Researcher: The antibody covers a surface of helices and loops on a MafI family immunity protein from Candidatus Saccharibacteria, where acidic side chains flank a hydrophobic patch.

Target: MSLTKAIQDYIDKSPYLTNIDVELATMFNDVGEWAVALEHICTILAANGCVLSSQEMAELESLIDKTKKIEYEDFDDAFLNAVKEVSNIHSSRTSV

Starting Fv: VH: QVQLVESGGGLVKPGGSLRLSCAASGFTFSSYEMTWIRQAPGQGLEWVSYISRGGGDTYYADSVKGRFTISRDNAKNSLFLQMNSLRVEDTAVYYCARVRGPVSLNVWGQGTTVTVSS VL: DIQMTQSPSSLSASVGDRVTITCRASQSIKRFVNWYQQKPGKAPKLLIYAAVILQSGVPSRFSGSGSGTDFTLTISSLQPEDFATYYCQQIFKITPVTFGQGTRLEIK

Predicted structure:
């Protein structure tokens, strides 16, 4: 499955994104700016304190990993911090 | 810290040549597309040229096409603009900038001044 | 080529004022617009990308809006450090990328 298709499926399935965030992430994804699309997604999820399911978290981590391998792009500190915050929120939900 | 530093500007007569350099540090240079933007004295911003991550694709504003050549050396973290057949209207401060996403210019150098005058 | 027309070309305002600057594209460009601030003698600084997204480290008094052809940069309460020239940039068509002519914001 193409990275564009995989990211779009994640965007479309997300219950956490507003209509404008879907539009923005889709805009970036449509032009092949996968890292920028994922950065926007992670920023929104972290800012809103969204608690991802285990499947949603695993899919997100897979998309980030595939994007890093294909684009060879450094993600800036703001993006990496957003990813970390999303992961921390998920982990705290699972530590009962 | 992420930084871009331009050099190579100066005074040159019309028809002359200059080569601008842009040294990158604090990030993986080869992972980013790069661009040159110029600003004539008292004027707005004008896009000049653009180069892909590997250097294989280059694009130019019509005003400089055929006279300017953008290039990069990823091993040396350096971006270049070779400017030939310079004209008075090429007088400007030239900025290099790092491209993020669809041409959001999130890191700029401080600029280097090119003056074309007889 | 996509033309970006800013309005006004210059503007005088006082600290604390709400300021709006507009940019109009010659064709529909979705939200593919950025805004930059430039102070004298300095390089431009990215404020907003994709019409509405605030760049990291930019104060929340700055906001962007619009889609299609009409875009607005708003400063909700002007501060002394906000006196600068502001540029919009279309990123819908990247060969060429085009900027608005700029809006100079001055102290009244």
């Amino acid at each position: 499955m193409s990275l564009t298709k995989a990211i779009q499926d994640y965007i479309d399935k997300s219950p956490y994104l507003t209509n404008i965030d879907v539009e923005l992430a889709t805009m970036f994804n449509d032009v092949g700016e996968w890292a920028v699309a994922l950065e926007h997604i992670c920023t929104i999820l972290a800012a809103n304190g969204c608690v991802l399911s285990s499947q949603e978290m695993a899919e997100l981590e897979s998309l980030i990993d595939k994007t890093k391998k294909i684009e060879y792009e450094d993600f800036d500190d703001a993006f990496l911090n957003a990813v970390k915050e999303v992961s921390n929120i998920h982990s705290s939900r699972t530590s009962v | 810290q992420v930084q871009l530093v331009e050099s190579g500007g100066g005074l040159v007569k019309p028809g002359g040549s200059l080569r601008l350099s842009c040294a990158a540090s604090g990030f993986t240079f080869s992972s980013y597309e790069m661009t040159w933007i110029r600003q004539a004295p008292g004027q707005g911003l004008e896009w000049v040229s653009y180069i892909s991550r590997g250097g294989g694709d280059t694009y130019y504003a019509d005003s400089v096409k055929g006279r300017f050549t953008i290039s990069r050396d990823n091993a040396k973290n350096s971006l270049f603009l070779q400017m030939n057949s310079l004209r008075v209207e090429d007088t400007a401060v030239y900025y290099c900038a790092r491209v993020r996403g669809p041409v959001s210019l999130n890191v700029w150098g401080q600029g280097t001044t090119v003056t074309v005058s007889s | 080529d996509i033309q970006m027309t800013q309005s006004p070309s210059s503007l005088s305002a006082s600290v604390g004022d709400r300021v709006t600057i507009t940019c109009r594209a010659s064709q529909s460009i979705k939200r593919f617009v950025n805004w930059y601030q430039q102070k004298p003698g300095k390089a431009p600084k990215l404020l907003i990308y994709a019409a509405v997204i605030l760049q990291s480290g930019v104060p929340s008094r700055f906001s962007g809006s619009g889609s299609g052809t009409d875009f607005t940069l708003t400063i909700s309460s002007l501060q002394p450090e906000d006196f600068a020239t502001y540029y919009c940039q279309q990123i819908f068509k990247i060969t060429p990328v085009t900027f608005g002519q700029g809006t100079r914001l001055e102290i009244k």

Modeller: Every structure and outcome here is predicted, and none is measured. Numbering is sequential along each chain; H: and L: mark the antibody's heavy and light chains, and target residues have no prefix.

Researcher: What comes of H:phenylalanine 27 to tyrosine, H:threonine 28 to tyrosine and L:tyrosine 49 to arginine?

Modeller: H:Phe27 grazes Asp74, H:Thr28 hydrogen-bonds to it, and L:Tyr49 rests on Phe28. Predicted binding is about the same, so the start remains the running best. L:Arg49 trades aromatic packing for a salt bridge to Glu39, and H:Tyr28 trades one hydrogen bond for packing; the effects may cancel.

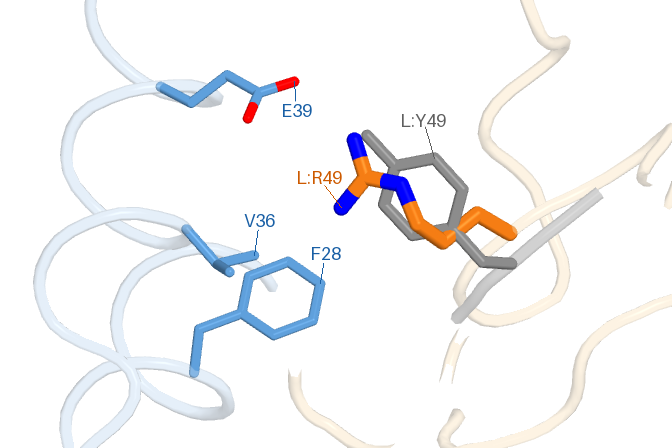
L:tyrosine 49 to arginine near Phe28 and Glu39, with the old side chain gray, the new orange and target residues blue. In every panel, a dashed line is a polar contact in that particular model; the discussion ignores those that don't recur across predictions.

Researcher: And H:phenylalanine 27 to methionine, H:arginine 53 to lysine and H:arginine 100 to lysine?

Modeller: H:Phe27 brushes Asp74, H:Arg53 pairs with Glu73, and H:Arg100 touches Val36 and pairs with Glu39. Predicted binding is stronger, and this becomes the running best. H:Lys100 bridges both Glu39 and Asp76, while the other two make no steady contact. Reaching two carboxylates plausibly helps, though this variant cannot apportion credit.

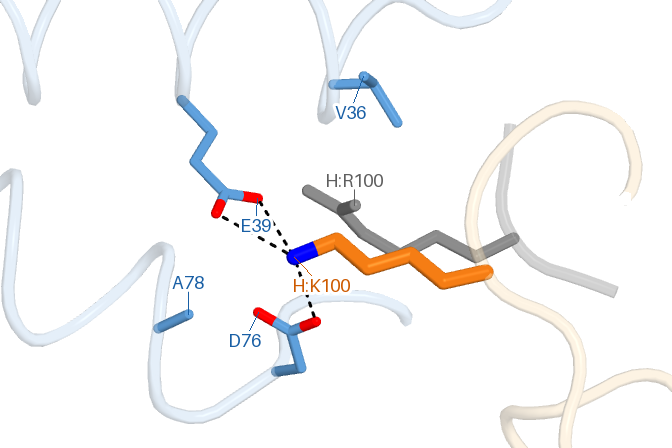
H:arginine 100 to lysine, with Val36, Glu39 and Asp76.

Researcher: What about H:serine 31 to glutamine, H:tyrosine 32 to alanine and H:lysine 100 to alanine?

Modeller: H:Ser31 skims Glu73 and Asp74, H:Tyr32 lies against Asp76, and H:Lys100 holds its salt bridges. The combination is predicted to weaken binding greatly. No reliable pose emerges, so blaming the missing ring and charge is only an inference.

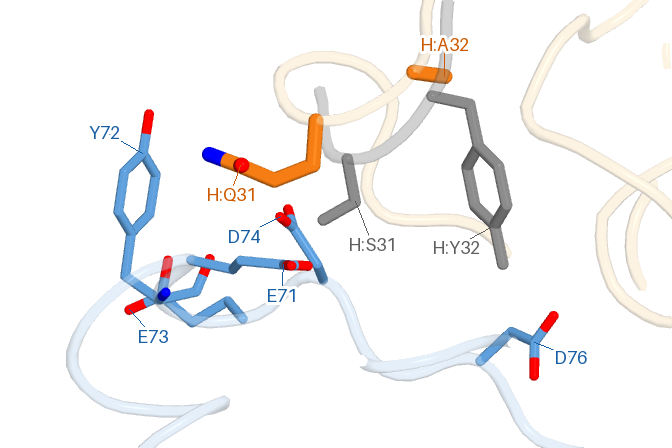
H:serine 31 to glutamine and H:tyrosine 32 to alanine, laid onto the earlier pose near Glu73, Asp74 and Asp76.

Researcher: H:glycine 101 to alanine, alone?

Modeller: The glycine lightly touches Glu33 and Val36. Predicted binding is much weaker. H:Ala101 packs against Glu33, but H:Pro102 loses that contact and L:Lys30 leaves Met27. This version of the loop may accommodate a methyl poorly.

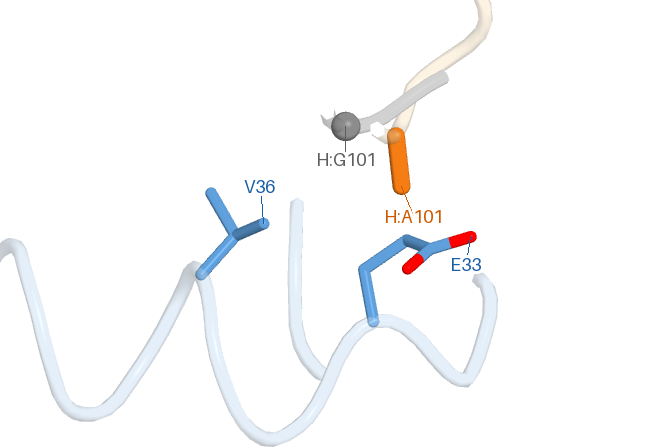
H:glycine 101 to alanine, with Glu33 and Val36.

Researcher: How does H:proline 102 to lysine fare?

Modeller: Proline sits against Glu33. The substitution is predicted to strengthen binding and joins the running best. Lysine keeps the packing and adds a salt bridge to Glu33, while H:Val103 settles onto Phe28 and Val36. Charge pairing and a freer backbone may outweigh some lost light-chain packing.

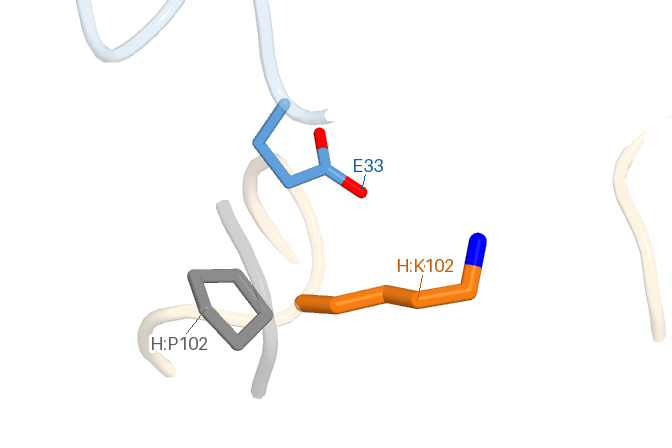
H:proline 102 to lysine beside Glu33.

Researcher: And H:threonine 28 to serine?

Modeller: Threonine touches and hydrogen-bonds to Asp74. Predicted binding hardly changes, and threonine stays. Serine makes the same contacts, suggesting the methyl contributes little.

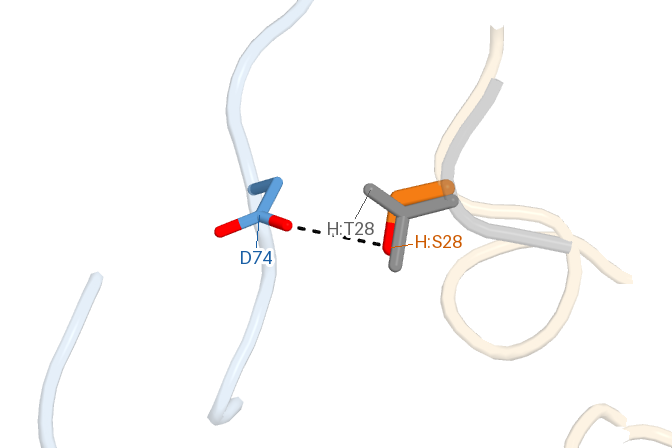
H:threonine 28 to serine beside Asp74.

Researcher: What of H:glycine 101 to alanine, H:lysine 102 to arginine and L:valine 33 to leucine?

Modeller: H:Gly101 grazes Glu33 and Val36, H:Lys102 pairs with Glu33, and L:Val33 has no steady target contact. Here predicted binding is weaker. H:Ala101 presses on Glu33, which H:Arg102 scarcely reaches, and H:Lys53 loses a salt bridge it makes with Glu73 in the running best. The broken charge pairs are a likely cost.

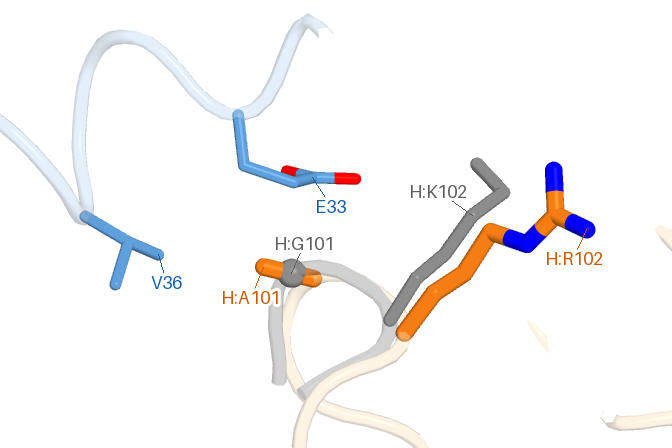
H:glycine 101 to alanine and H:lysine 102 to arginine, with Glu33 and Val36.

Researcher: Take H:threonine 28 to proline, H:lysine 100 to arginine and L:arginine 31 to asparagine.

Modeller: H:Thr28 bonds to Asp74, H:Lys100 bridges Glu39 and Asp76, and L:Arg31 lies along Ile20 and Met27 while pairing with Glu23. Predicted binding is far weaker. Proline meets Tyr72 instead, H:Arg100 keeps only Glu39, and neutral L:Asn31 touches Leu24 and Met27. Each gives up an acidic partner, so each may contribute.

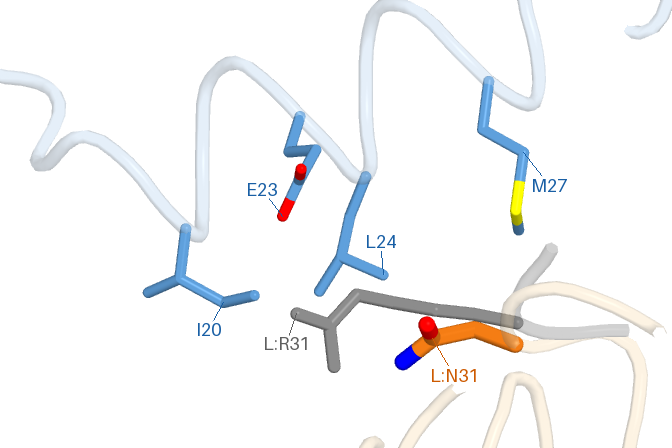
L:arginine 31 to asparagine, with Ile20, Glu23, Leu24 and Met27.

Researcher: What of H:valine 99 to arginine, H:glycine 101 to alanine and H:lysine 102 to arginine?

Modeller: H:Val99 has no steady target contact, H:Gly101 skims Glu33 and Val36, and H:Lys102 pairs with Glu33. Together they are predicted to strengthen binding, and all three enter the running best. H:Arg102 packs against Val31 and Glu33, with a backbone hydrogen bond to the latter; H:Thr28 switches from Asp74 to Asp77, and H:Ser31 meets Asp76. The same alanine and arginine fare worse alongside L:Leu33, so H:Arg99 may help through loop shape or overall charge. It has no steady contact to explain this.

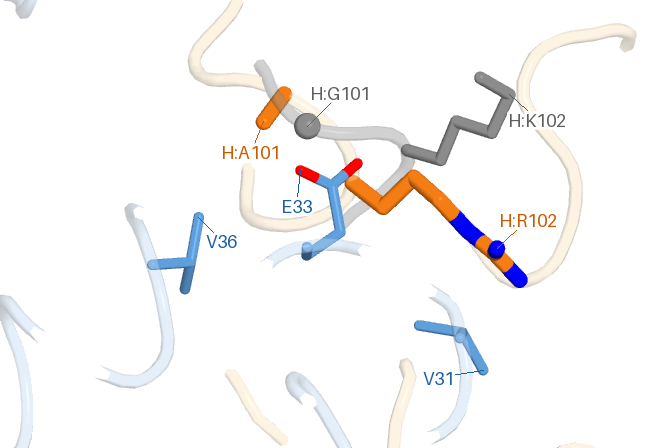
H:lysine 102 to arginine and H:glycine 101 to alanine, with Val31, Glu33 and Val36.

Researcher: H:tyrosine 32 to arginine?

Modeller: The tyrosine now lies against Asp76 and Asp77, hydrogen-bonding to the side chain and backbone of Asp77. Replacing it is predicted to weaken binding sharply. Arginine pairs with Asp76, but the pose shifts and H:Thr28 also loses Asp77. A salt bridge apparently cannot replace that network.

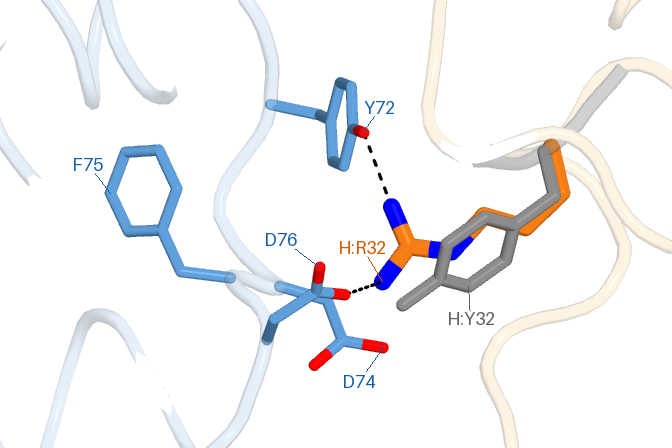
H:tyrosine 32 to arginine near Asp74 and Asp76, with the old binder laid onto the new pose.

Researcher: And H:lysine 100 to arginine by itself?

Modeller: Lysine spans Glu39 and Asp76. With arginine, predicted binding is much weaker. Only the Glu39 bridge survives, the pose moves, and H:Thr28 and H:Ser31 lose their partners. Since charge is unchanged, lysine's compact amine probably fits between these acids better than a broad guanidinium.

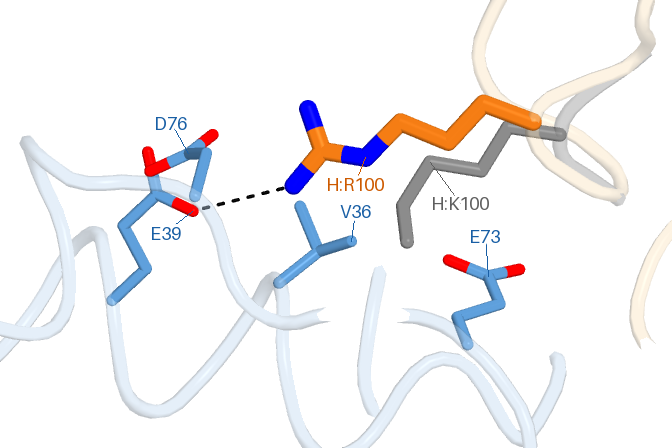
H:lysine 100 to arginine near Glu39 and Asp76, with the old binder laid onto the new pose.

Researcher: How about H:tyrosine 32 to valine, L:arginine 31 to glutamine and L:phenylalanine 32 to isoleucine?

Modeller: H:Tyr32 holds Asp76 and Asp77, L:Arg31 contacts Glu23 and Met27, and L:Phe32 covers Met27, Phe28 and Val31. This variant's predicted binding is weaker. Valine only grazes Asp76, glutamine lacks the Glu23 salt bridge, and isoleucine misses Phe28. These losses seem to outweigh a new bridge from H:Arg102 to Glu33.

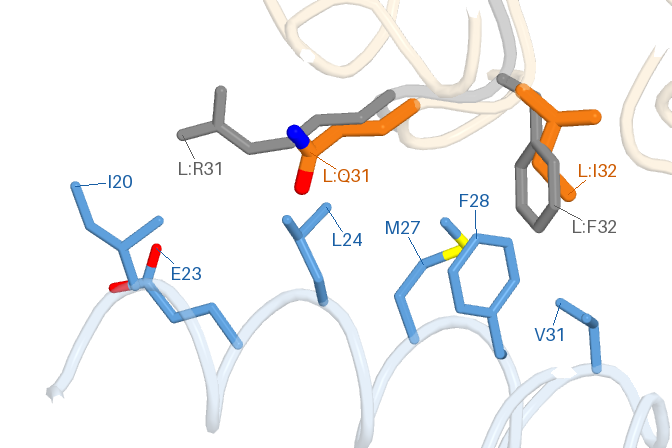
L:phenylalanine 32 to isoleucine and L:arginine 31 to glutamine, with Glu23, Met27, Phe28 and Val31.

Researcher: H:serine 31 to alanine?

Modeller: Serine rests on Asp76. Predicted binding stays about level, so serine is kept. Alanine touches Asp74, Phe75 and Asp76, perhaps offset by H:Tyr32 losing its bond to the Asp77 backbone.

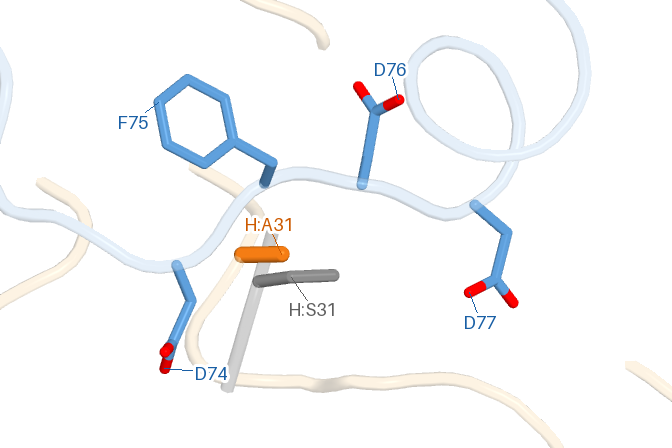
H:serine 31 to alanine, with Asp74, Phe75, Asp76 and Asp77.

Researcher: What follows from H:methionine 27 to asparagine, H:alanine 101 to lysine and H:arginine 102 to phenylalanine?

Modeller: H:Met27 brushes Asp77, H:Ala101 skims Glu33 and Val36, and H:Arg102 lies on Val31 and Glu33. The set is predicted to weaken binding substantially. Phenylalanine keeps Val31 and the backbone bond but loses the Glu33 packing, lysine forms no salt bridge, and the pose shifts. Bulk at H:101 or lost charge at H:102 could be responsible.

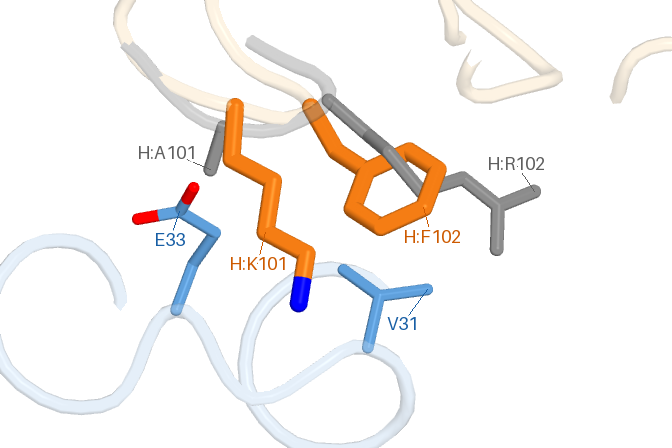
H:arginine 102 to phenylalanine and H:alanine 101 to lysine near Val31 and Glu33, with the old binder laid onto the new pose.

Researcher: And H:threonine 28 to histidine, L:lysine 30 to isoleucine and L:alanine 50 to serine?

Modeller: H:Thr28 bonds to Asp77, L:Lys30 leans on Met27, and L:Ala50 grazes Leu24 and Phe28. Predicted binding is essentially unchanged, and the running best stands. Histidine keeps the backbone bond to Asp77 and reaches Asp74. The light-chain contacts persist, suggesting that L:Lys30 serves mainly through its hydrocarbon stem.

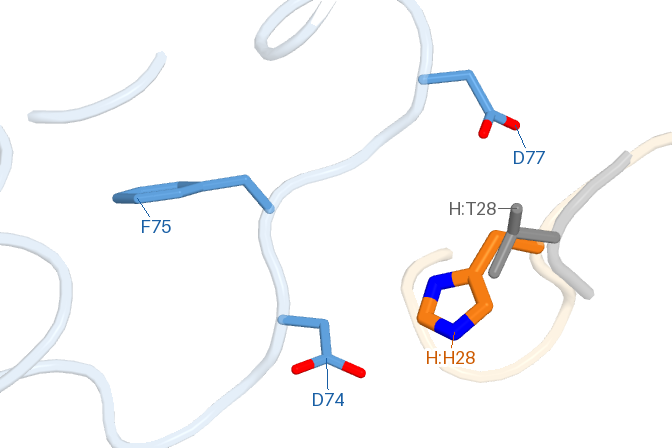
H:threonine 28 to histidine, with Asp74, Phe75 and Asp77.

Researcher: H:alanine 101 to histidine?

Modeller: Alanine makes only light contact with Glu33 and Val36. Predicted binding is far weaker with histidine. It packs against both and hydrogen-bonds to Glu33, yet H:Thr28 loses Asp77 and H:Ser31 loses Asp76. The larger ring may gain local contacts at the expense of the neighbouring loop.

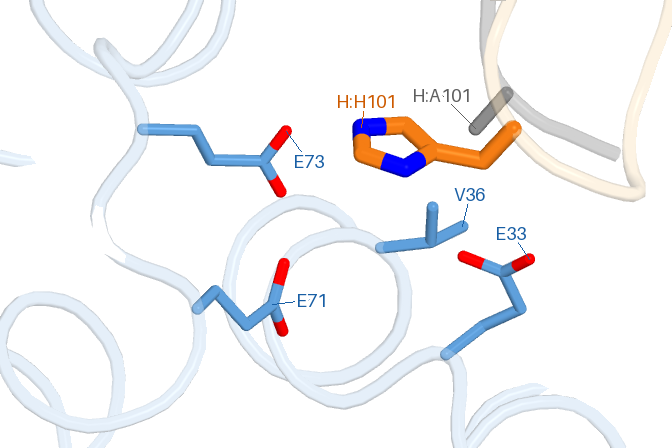
H:alanine 101 to histidine, with Glu33 and Val36.

Researcher: Which design is best overall?

Modeller: The one carrying H:Met27, H:Lys53, H:Arg99, H:Lys100, H:Ala101 and H:Arg102, with the light chain unchanged. Its predicted binding is far stronger than the start's, and its interface is modelled with confidence.

Final Fv: VH: QVQLVESGGGLVKPGGSLRLSCAASGMTFSSYEMTWIRQAPGQGLEWVSYISKGGGDTYYADSVKGRFTISRDNAKNSLFLQMNSLRVEDTAVYYCARRKARVSLNVWGQGTTVTVSS VL: DIQMTQSPSSLSASVGDRVTITCRASQSIKRFVNWYQQKPGKAPKLLIYAAVILQSGVPSRFSGSGSGTDFTLTISSLQPEDFATYYCQQIFKITPVTFGQGTRLEIK

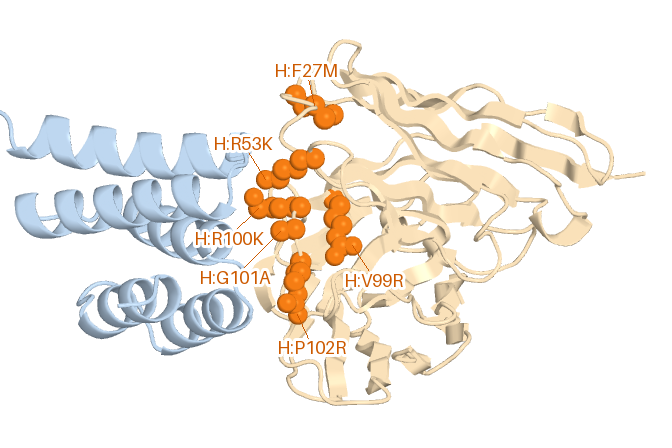
The final complex, with the target pale blue, the binder pale orange and side chains that differ from the start as orange spheres.

Researcher: What does this target want from a binder?

Modeller: The predictions favor positive side chains fitted to particular acids: lysine at H:100 between Glu39 and Asp76, a long basic residue at H:102 against Glu33, H:Lys53 by Glu73 and L:Arg31 by Glu23. Support for the last two, and for H:Arg99, comes only from combined substitutions. They also favor tyrosine at H:32 against Asp76 and Asp77, and hydrophobic cover from L:Phe32, L:Ile53 and H:Val103 over Leu24, Met27, Phe28, Val31 and Val36.

H:28, H:31, L:30 and L:50 tolerate some variation. H:101 is best kept small, and even alanine there depends on its neighbours. The predictions discourage stripping out salt bridges, but also choosing by charge alone: arginine at H:32 or H:100 pairs with an acid while disturbing the wider interface.